# Side-chain replacements in a minibinder against mini-circle protein

The target is the mini-circle protein of Actinomycetes. Its binding site combines aromatic and charged residues on helices with neighbouring loops that present prolines, valines and polar groups.

Target sequence: MYALPEKTTGPERELLEAMLDRGRLALVENARGLSEADARRRLVPSLTTPIALVKHAAVAERRWFQWLIAGLDEAEIDGPSTPGDPSFVVTEEETVDDVIAEYERTSARSREIAAGFSLDDRWTHPVVGEVTLRFVYLFLIEELARHTGHGDILREQLTAR

Starting binder, 74 residues: MPRWFRDFIERFSEIMNSDLSDEEKFDRLVALLNEYASYLPSREGINAAIEAIAEHLGMSEEDARRLLAALMFH

The predicted pose of the binder on its target:
Amino acid sequence: MYALPEKTTGPERELLEAMLDRGRLALVENARGLSEADARRRLVPSLTTPIALVKHAAVAERRWFQWLIAGLDEAEIDGPSTPGDPSFVVTEEETVDDVIAEYERTSARSREIAAGFSLDDRWTHPVVGEVTLRFVYLFLIEELARHTGHGDILREQLTAR
Amino acid sequence: MPRWFRDFIERFSEIMNSDLSDEEKFDRLVALLNEYASYLPSREGINAAIEAIAEHLGMSEEDARRLLAALMFH
């Protein structure tokens, strides 16, 4: 479940990328292998389920990398990008494997976009203000770690049944 | 100004000006934002919301931005 990142030494950018990739994998692994019913089982009052956390992570990456950094309009973004509770919505037609595959595709797109910039390049987020690519990496590493912790608890409850 | 936007701003102001605790105001404002989330993903929508919140509550645009950030990234 928790693997070490692929790199623990080297340039800062490579460490940030390795930590983000570790976070992506950890979150995906909380949903992988669950039945469709268990992945959607509501164990808390919020919309937080293992499959919804992966769906939400893809939305977060689209907003940071595609919407903000690449400057794409909502019509140009390659999947759901509405923030808030809508980012946790998973339809009956979307399987666990579908949601995981979509997040892996979104992650690959994030890497492509990020490759065109330096850690100190800046954007103005209308709500957050000025941000750098370095900040976006740190924010997402923290965000994925937090949600992986949520998923760990949910999966523990689901597999102890 | 679109009707949904006027309704959003009026409801936002009503919650902020209420006698509710700060914790309950925060929870209600988060719920309100989620109700209108499909209208606010654009830069233009976010900027318009910041300006209107600042005007209706008598705060700086910077303070309105910080409030909206706290609600969106809670």

Every structure and binding outcome here comes from computational prediction, and none from measurement. Each round makes replacements in the baseline, the best binder so far.

## Helices 2 to 4 and the target's loops

Round 1 evaluates A69->F, where the helix 4 alanine rests against target V127. This binder is predicted to bind more weakly than the baseline. It has no reliable modelled pose, but a phenyl ring plausibly overfills a space suited to a methyl group.

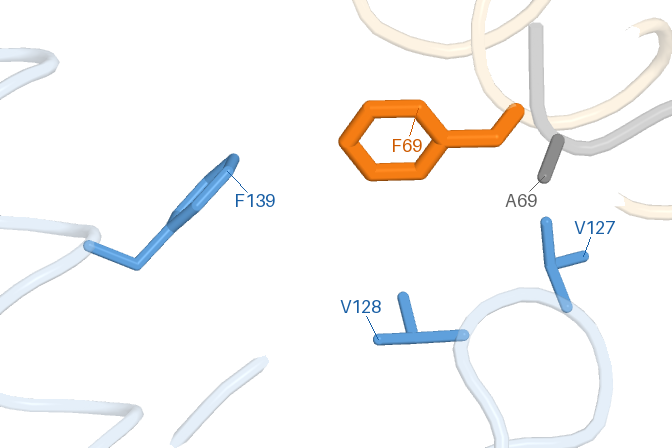
A69->F with target V127, V128 and F139, showing the old side chain in gray, the new one in orange and target residues in blue. Only one of the repeated predictions is pictured each time, with dashes for its possible hydrogen bonds; the discussion ignores those that don't recur across predictions.

In round 2, it is N47->G that is assessed, at a helix 3 asparagine that only grazes target P126. Predicted binding is on par with the baseline, which stays unchanged. Glycine makes no lasting contact, suggesting that the asparagine contributes little.

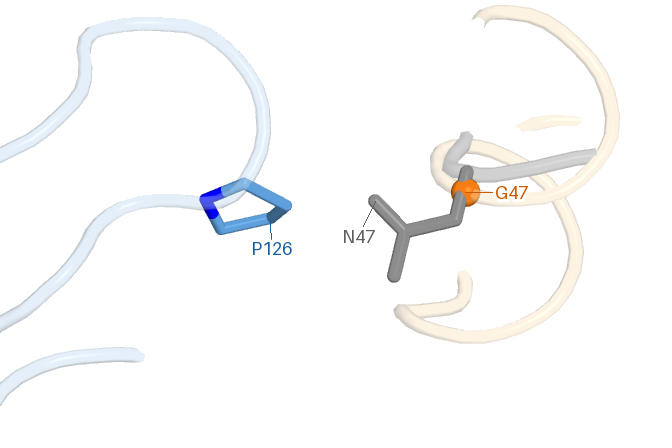
N47->G beside target P126.

Round 3 makes N34->Q in helix 2. The asparagine lies against target D85 and hydrogen-bonds to both its side chain and its backbone. The variant's computed affinity sinks below the baseline's. Its pose is uncertain, though glutamine's extra methylene may carry the amide beyond the right position for those bonds.

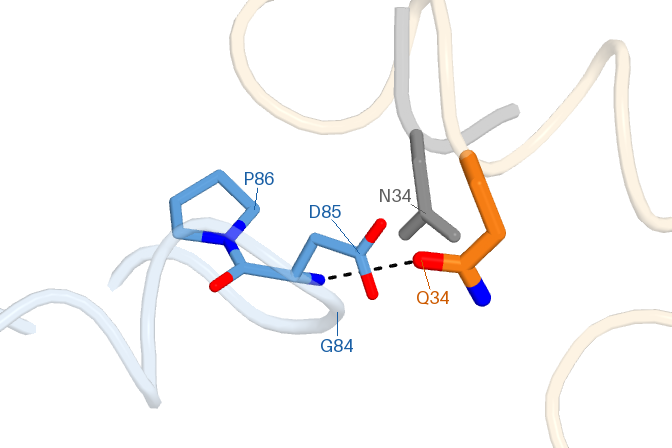
N34->Q with target G84, D85 and P86.

Round 4 combines N34->E + R65->K. Binder N34 engages target D85, while R65 on helix 4 lies against target V127 and hydrogen-bonds to the backbone of V127 and V128. The predicted binding call is a loss. No dependable pose emerges. Repulsion between glutamate and target D85 is a reasonable suspect, although this round cannot separate the replacements.

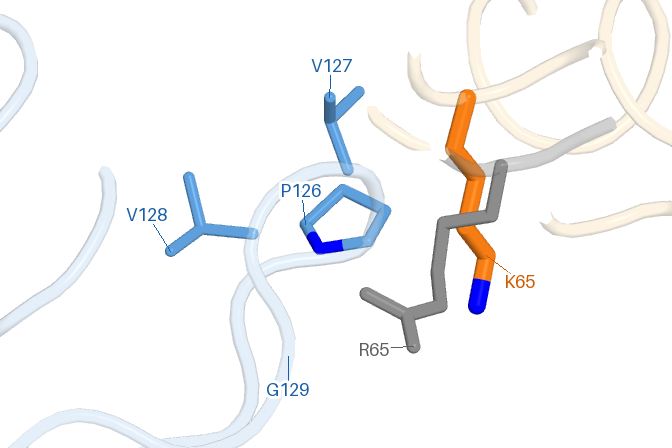
R65->K with target P126, V127, V128 and G129.

## The target's aromatic residues and the V127 loop

Round 5 places R43->P + E44->S at the start of helix 3. Binder R43 leans on target W67 and hydrogen-bonds to the backbone of target T124, while E44 has no persistent contact. Engineered into the baseline, the pair is predicted to loosen binding greatly. The new contacts are unresolved. Proline lacks arginine's reach and hydrogen-bond donors, which may matter, but the serine could contribute too.

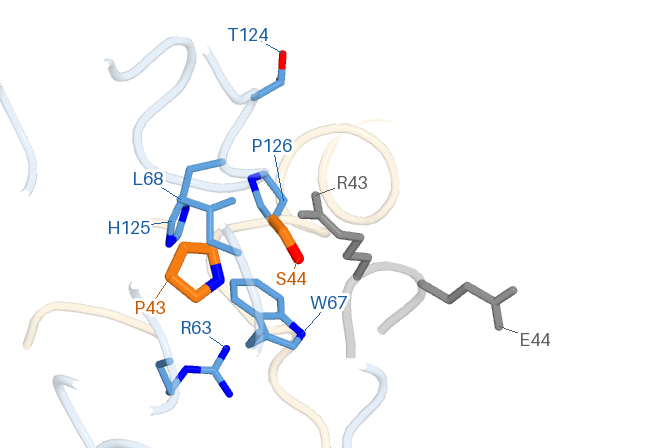
R43->P + E44->S laid onto the baseline's pose, with target R63, W67, L68, T124, H125 and P126.

The entry for round 6 is F73->I, in the binder's terminal loop, where phenylalanine nestles among target W64, H125, V128 and F139. Relative to the baseline, predicted binding deteriorates sharply. The variant cannot be placed reliably. Isoleucine is also hydrophobic, so the ring's size and flat shape probably matter in this largely aromatic pocket.

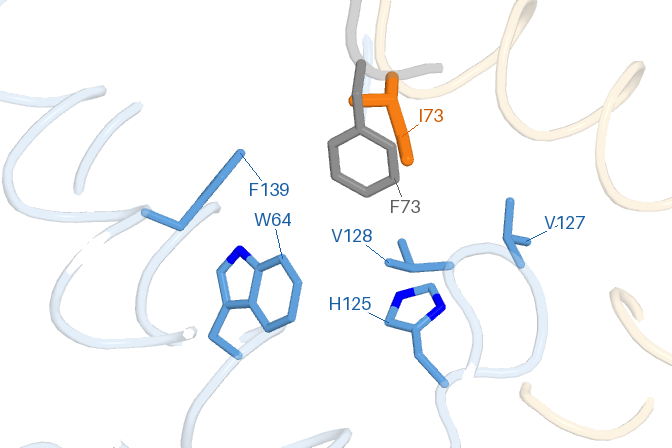
F73->I with target W64, H125, V127, V128 and F139.

Round 7 evaluates R43->L + A69->L, replacing the arginine that meets target W67 and T124 and the alanine against target V127. This binder is expected to bind far more weakly than the baseline. Its pose is unresolved. Lost hydrogen bonding at position 43, crowding at position 69, or both could be responsible.

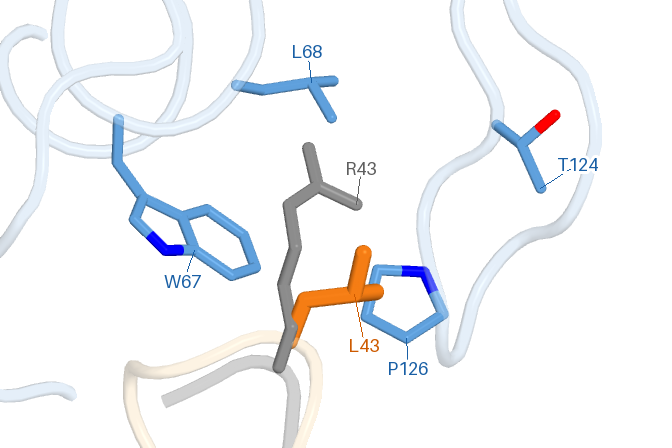
R43->L with target W67, L68, T124 and P126.

In round 8, it is D19->G + R65->A that is assessed. Binder D19 sits in a loop without stable target contact, and R65 bonds to the backbone of target V127 and V128. Modelled binding is on par with the baseline, and neither replacement is kept. A65 merely brushes target P126 and V127, and binder I46 loses contact with V127. The arginine's hydrogen bonds appear dispensable, unless the glycine compensates.

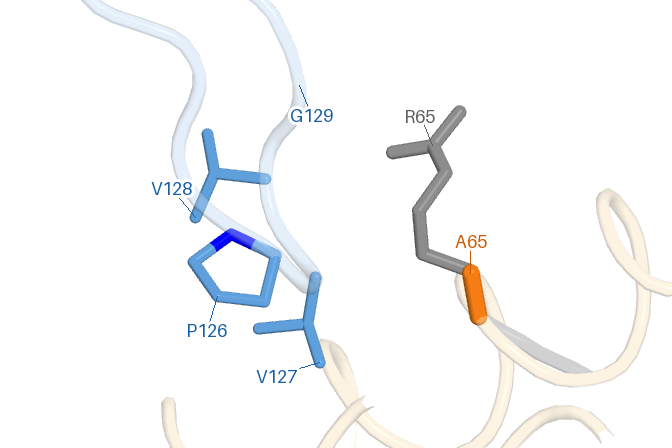
R65->A with target P126, V127, V128 and G129.

Round 9 makes R65->I, at the same arginine alongside target V127 and V128. The variant's predicted affinity falls below the baseline's, and no trustworthy pose results. Since alanine seems tolerated, isoleucine's branching close to the backbone is a likelier cause than the missing hydrogen bonds.

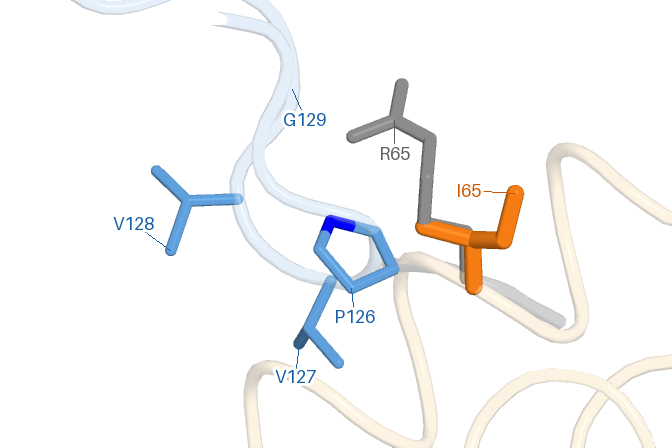
R65->I with target P126, V127, V128 and G129.

## The helix 2 region and the face of helices 3 and 4

Round 10 pairs S42->N + M72->L. Binder S42, in the loop after helix 2, hydrogen-bonds through its backbone to target E74, and M72 on helix 4 presses against target V127. The computed binding call is a loss. Without a reliable pose the cause stays open: asparagine might reshape the turn, or leucine might fit less well than flexible methionine.

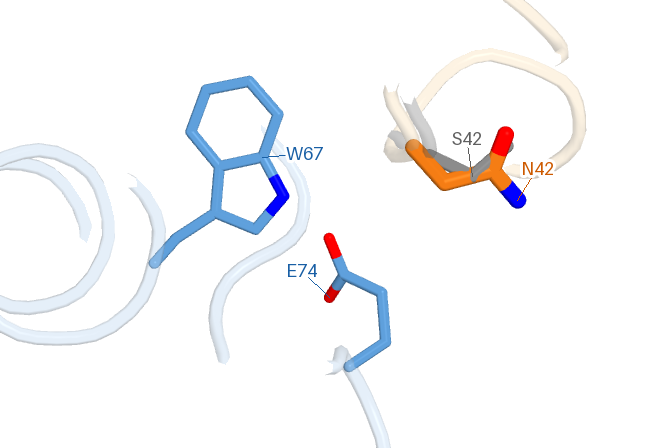
S42->N with target W67 and E74.

Round 11 pairs F5->L + S38->E. Binder F5 on helix 1 has no lasting target contact, and S38 on helix 2 only skims target T82. Built into the baseline, the pair is predicted to tighten binding greatly, and the variant becomes the baseline. Neither new side chain holds a steady contact, although binder P41 now rests on target P83. The contacts do not explain so large a gain or show which replacement supplies it.

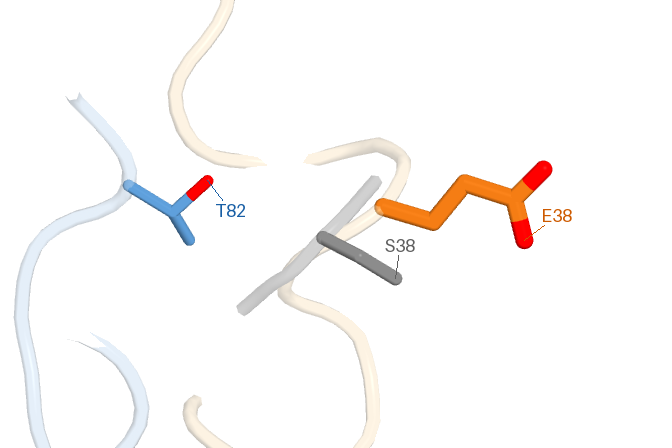
S38->E beside target T82.

The entry for round 12 is R43->Y. In the current baseline, the arginine lies against target W67 and hydrogen-bonds to its backbone. Predicted binding deteriorates markedly. Tyrosine contacts target W67 and P126 but lacks the hydrogen bond, suggesting that packing alone cannot substitute for arginine's charged, hydrogen-bonding tip.

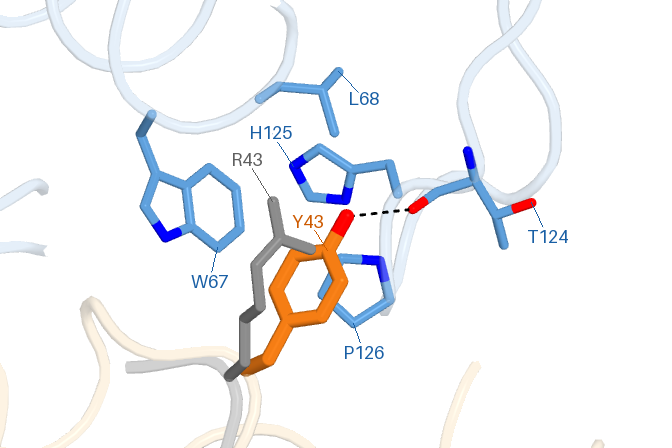
R43->Y with target W67, L68, T124, H125 and P126.

Round 13 evaluates R43->N + M72->I, at residues that contact target W67 and V127 respectively. This binder is predicted to bind much more weakly than the baseline. Its placement is uncertain. Asparagine may be too short to reproduce arginine's contacts, and branched isoleucine may sit poorly in helix 4, but their shares are unknown.

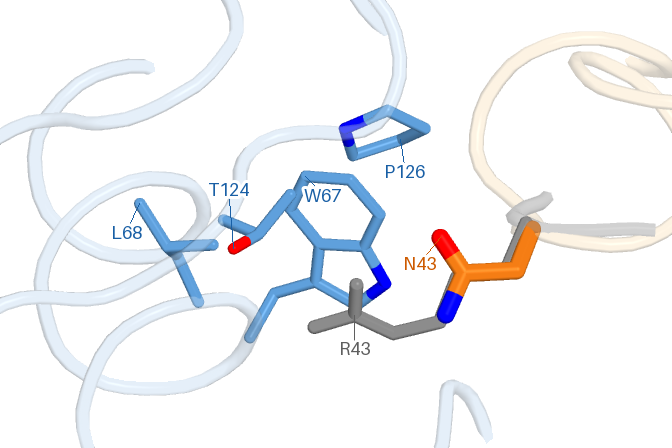
R43->N with target W67, L68, T124 and P126.

In round 14, it is I46->W + F73->R that is assessed. Binder I46 on helix 3 touches target W67, P126 and V127, and F73 fills the pocket by target W64 and F139. Computed binding is far weaker than the baseline's, with no dependable pose. Tryptophan could overcrowd its site, while arginine would bring a charge into mostly nonpolar surroundings. Either might suffice.

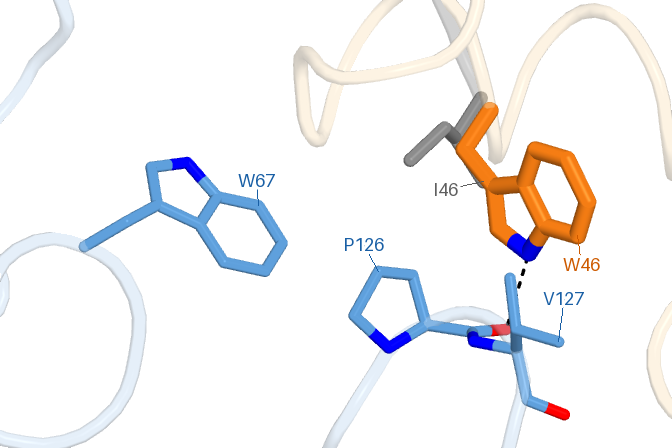
I46->W with target W67, P126 and V127.

Round 15 makes R65->Y, where the baseline arginine rests on target V127. The variant's expected affinity drops far below the baseline's. Its contacts cannot be assigned. Together with the isoleucine result, this suggests that rigid bulk fits badly beside the target loop.

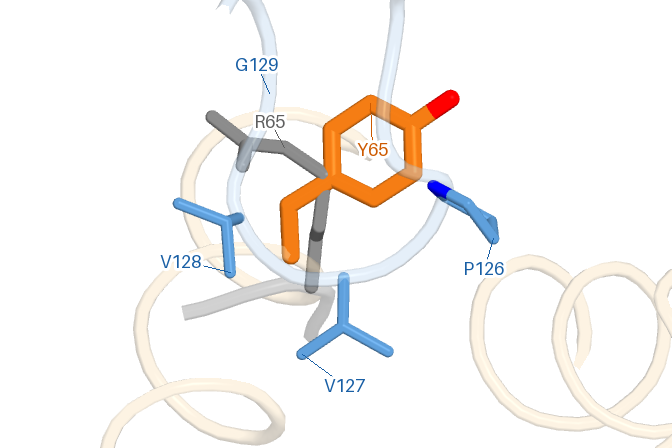
R65->Y with target P126, V127, V128 and G129.

## The binder's face from target T82 to V127

Round 16 makes P41->W at the end of helix 2. The proline touches target P83 and hydrogen-bonds through its backbone to target R63. The predicted binding call is a large gain, and W41 enters the baseline. Tryptophan keeps both interactions. Binder E38 now touches and hydrogen-bonds to target T82, R43 gains a bond to the backbone of target L72, and F73 loses contact with target H125. Removing proline may let the helix end settle so that its neighbours engage better.

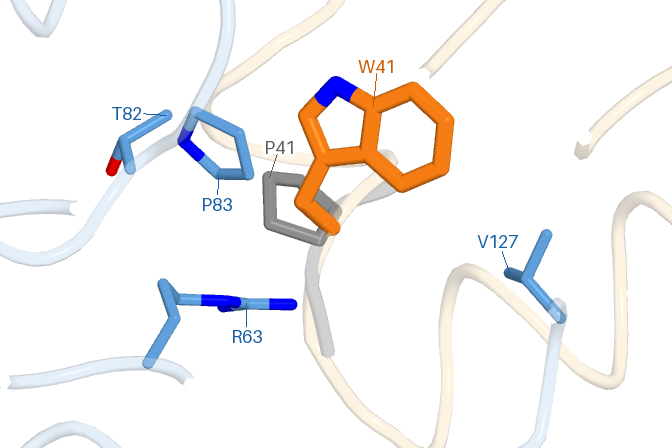
P41->W with target R63, T82, P83 and V127.

Round 17 combines W41->S + R65->K. The tryptophan contacts target R63 and P83, while the arginine lies on target V127 and, in this baseline, bonds to the backbone of target P126. Engineered into the baseline, the pair tightens predicted binding, and both are carried forward. S41 keeps the backbone bond to target R63, and K65 stays against target V127. Binder I50 takes over from I46 against V127, F73 regains target H125, and R43 loses bonds to target L72 and E74. Neither replacement can be credited alone, but a large ring at position 41 seems unnecessary.

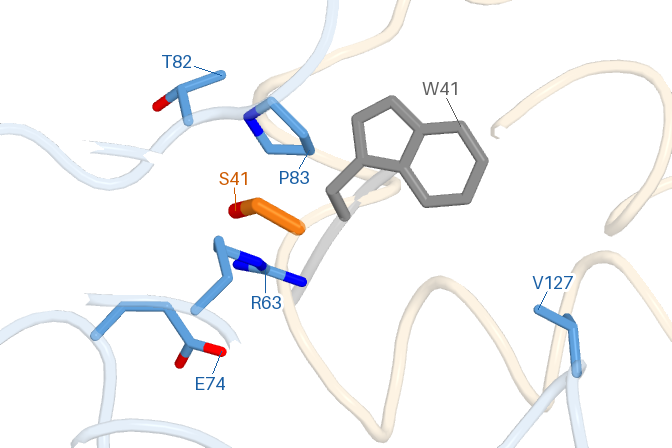
W41->S with target R63, E74, T82, P83 and V127.

The entry for round 18 is E38->M + R43->V. The glutamate touches and hydrogen-bonds to target T82, and the arginine lies on target W67 and bonds to its backbone. Relative to the baseline, modelled binding deteriorates. M38 only grazes target T82, V43 touches target W67 without the bond, and binder I50 leaves target V127. Losing either hydrogen bond could account for the decline.

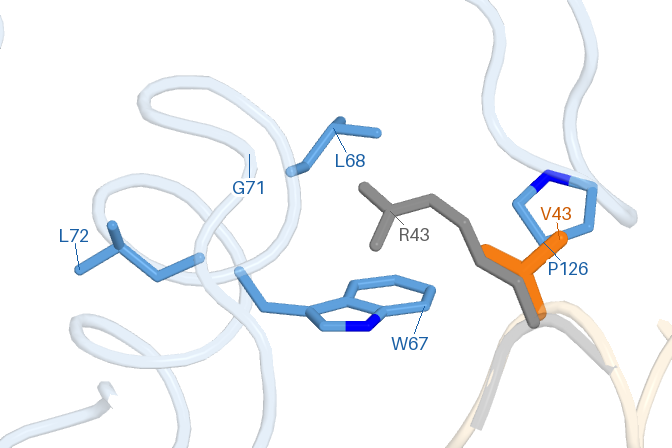
R43->V with target W67, L68, G71, L72 and P126.

Round 19 evaluates Y39->E + I50->V. Binder Y39 on helix 2 has no persistent target contact, and I50 on helix 3 rests on target V127. This binder is predicted to bind about as strongly as the baseline, which is retained. E39 makes no steady contact, V50 scarcely reaches target V127, and binder M72 loses its contact there. Some packing around that valine appears to be redundant.

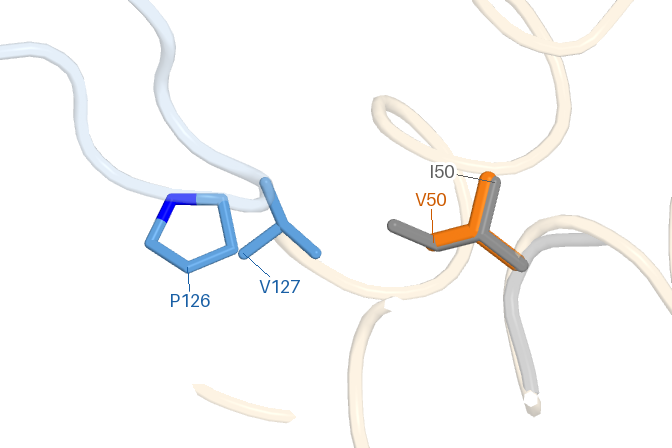
I50->V with target P126 and V127.

## The whole interface

The best design is the round 17 variant, predicted to bind far more strongly than the start. It differs from the start by F5->L + S38->E + P41->S + R65->K.

Final binder: MPRWLRDFIERFSEIMNSDLSDEEKFDRLVALLNEYAEYLSSREGINAAIEAIAEHLGMSEEDAKRLLAALMFH

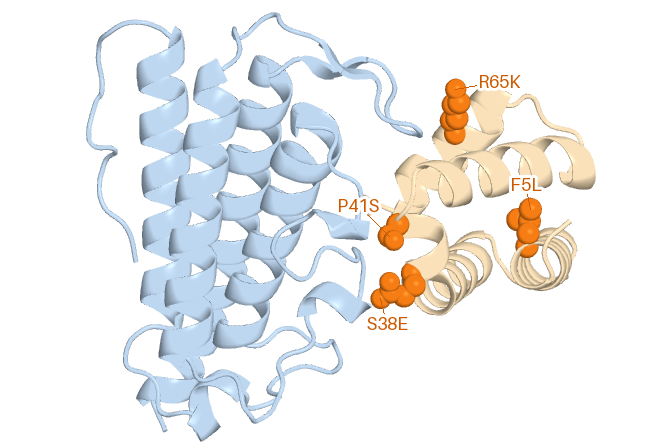
The final complex, with the target in pale blue, the binder in pale orange and side chains that differ from the start as orange spheres.

The predictions favor a binder with phenylalanine at 73 among target W64, H125, V128 and F139, arginine at 43 to lie along target W67 and bond to its backbone, and asparagine's short amide at 34 against target D85. A single replacement at any of these positions weakens predicted binding, most severely at 43 and 73.

Target V127 is surrounded by binder I50, K65, L68, A69 and M72, with I46 nearby on target W67 and P126. Here the predictions favor a small residue at 69 and a flexible or small one at 65. Isoleucine at 46 and methionine at 72 look worth keeping, though that evidence comes only from paired replacements.

On binder helix 2, the favored designs carry glutamate at 38, within reach of target T82, although it arrives together with L5 and its own share is unknown. Position 41 bonds to target R63 through its backbone, and the leading designs have serine or tryptophan there in place of proline. The predictions argue against branched or aromatic side chains at 65, bulk at 69, a longer side chain at 34, and giving up either the arginine at 43 or the ring at 73.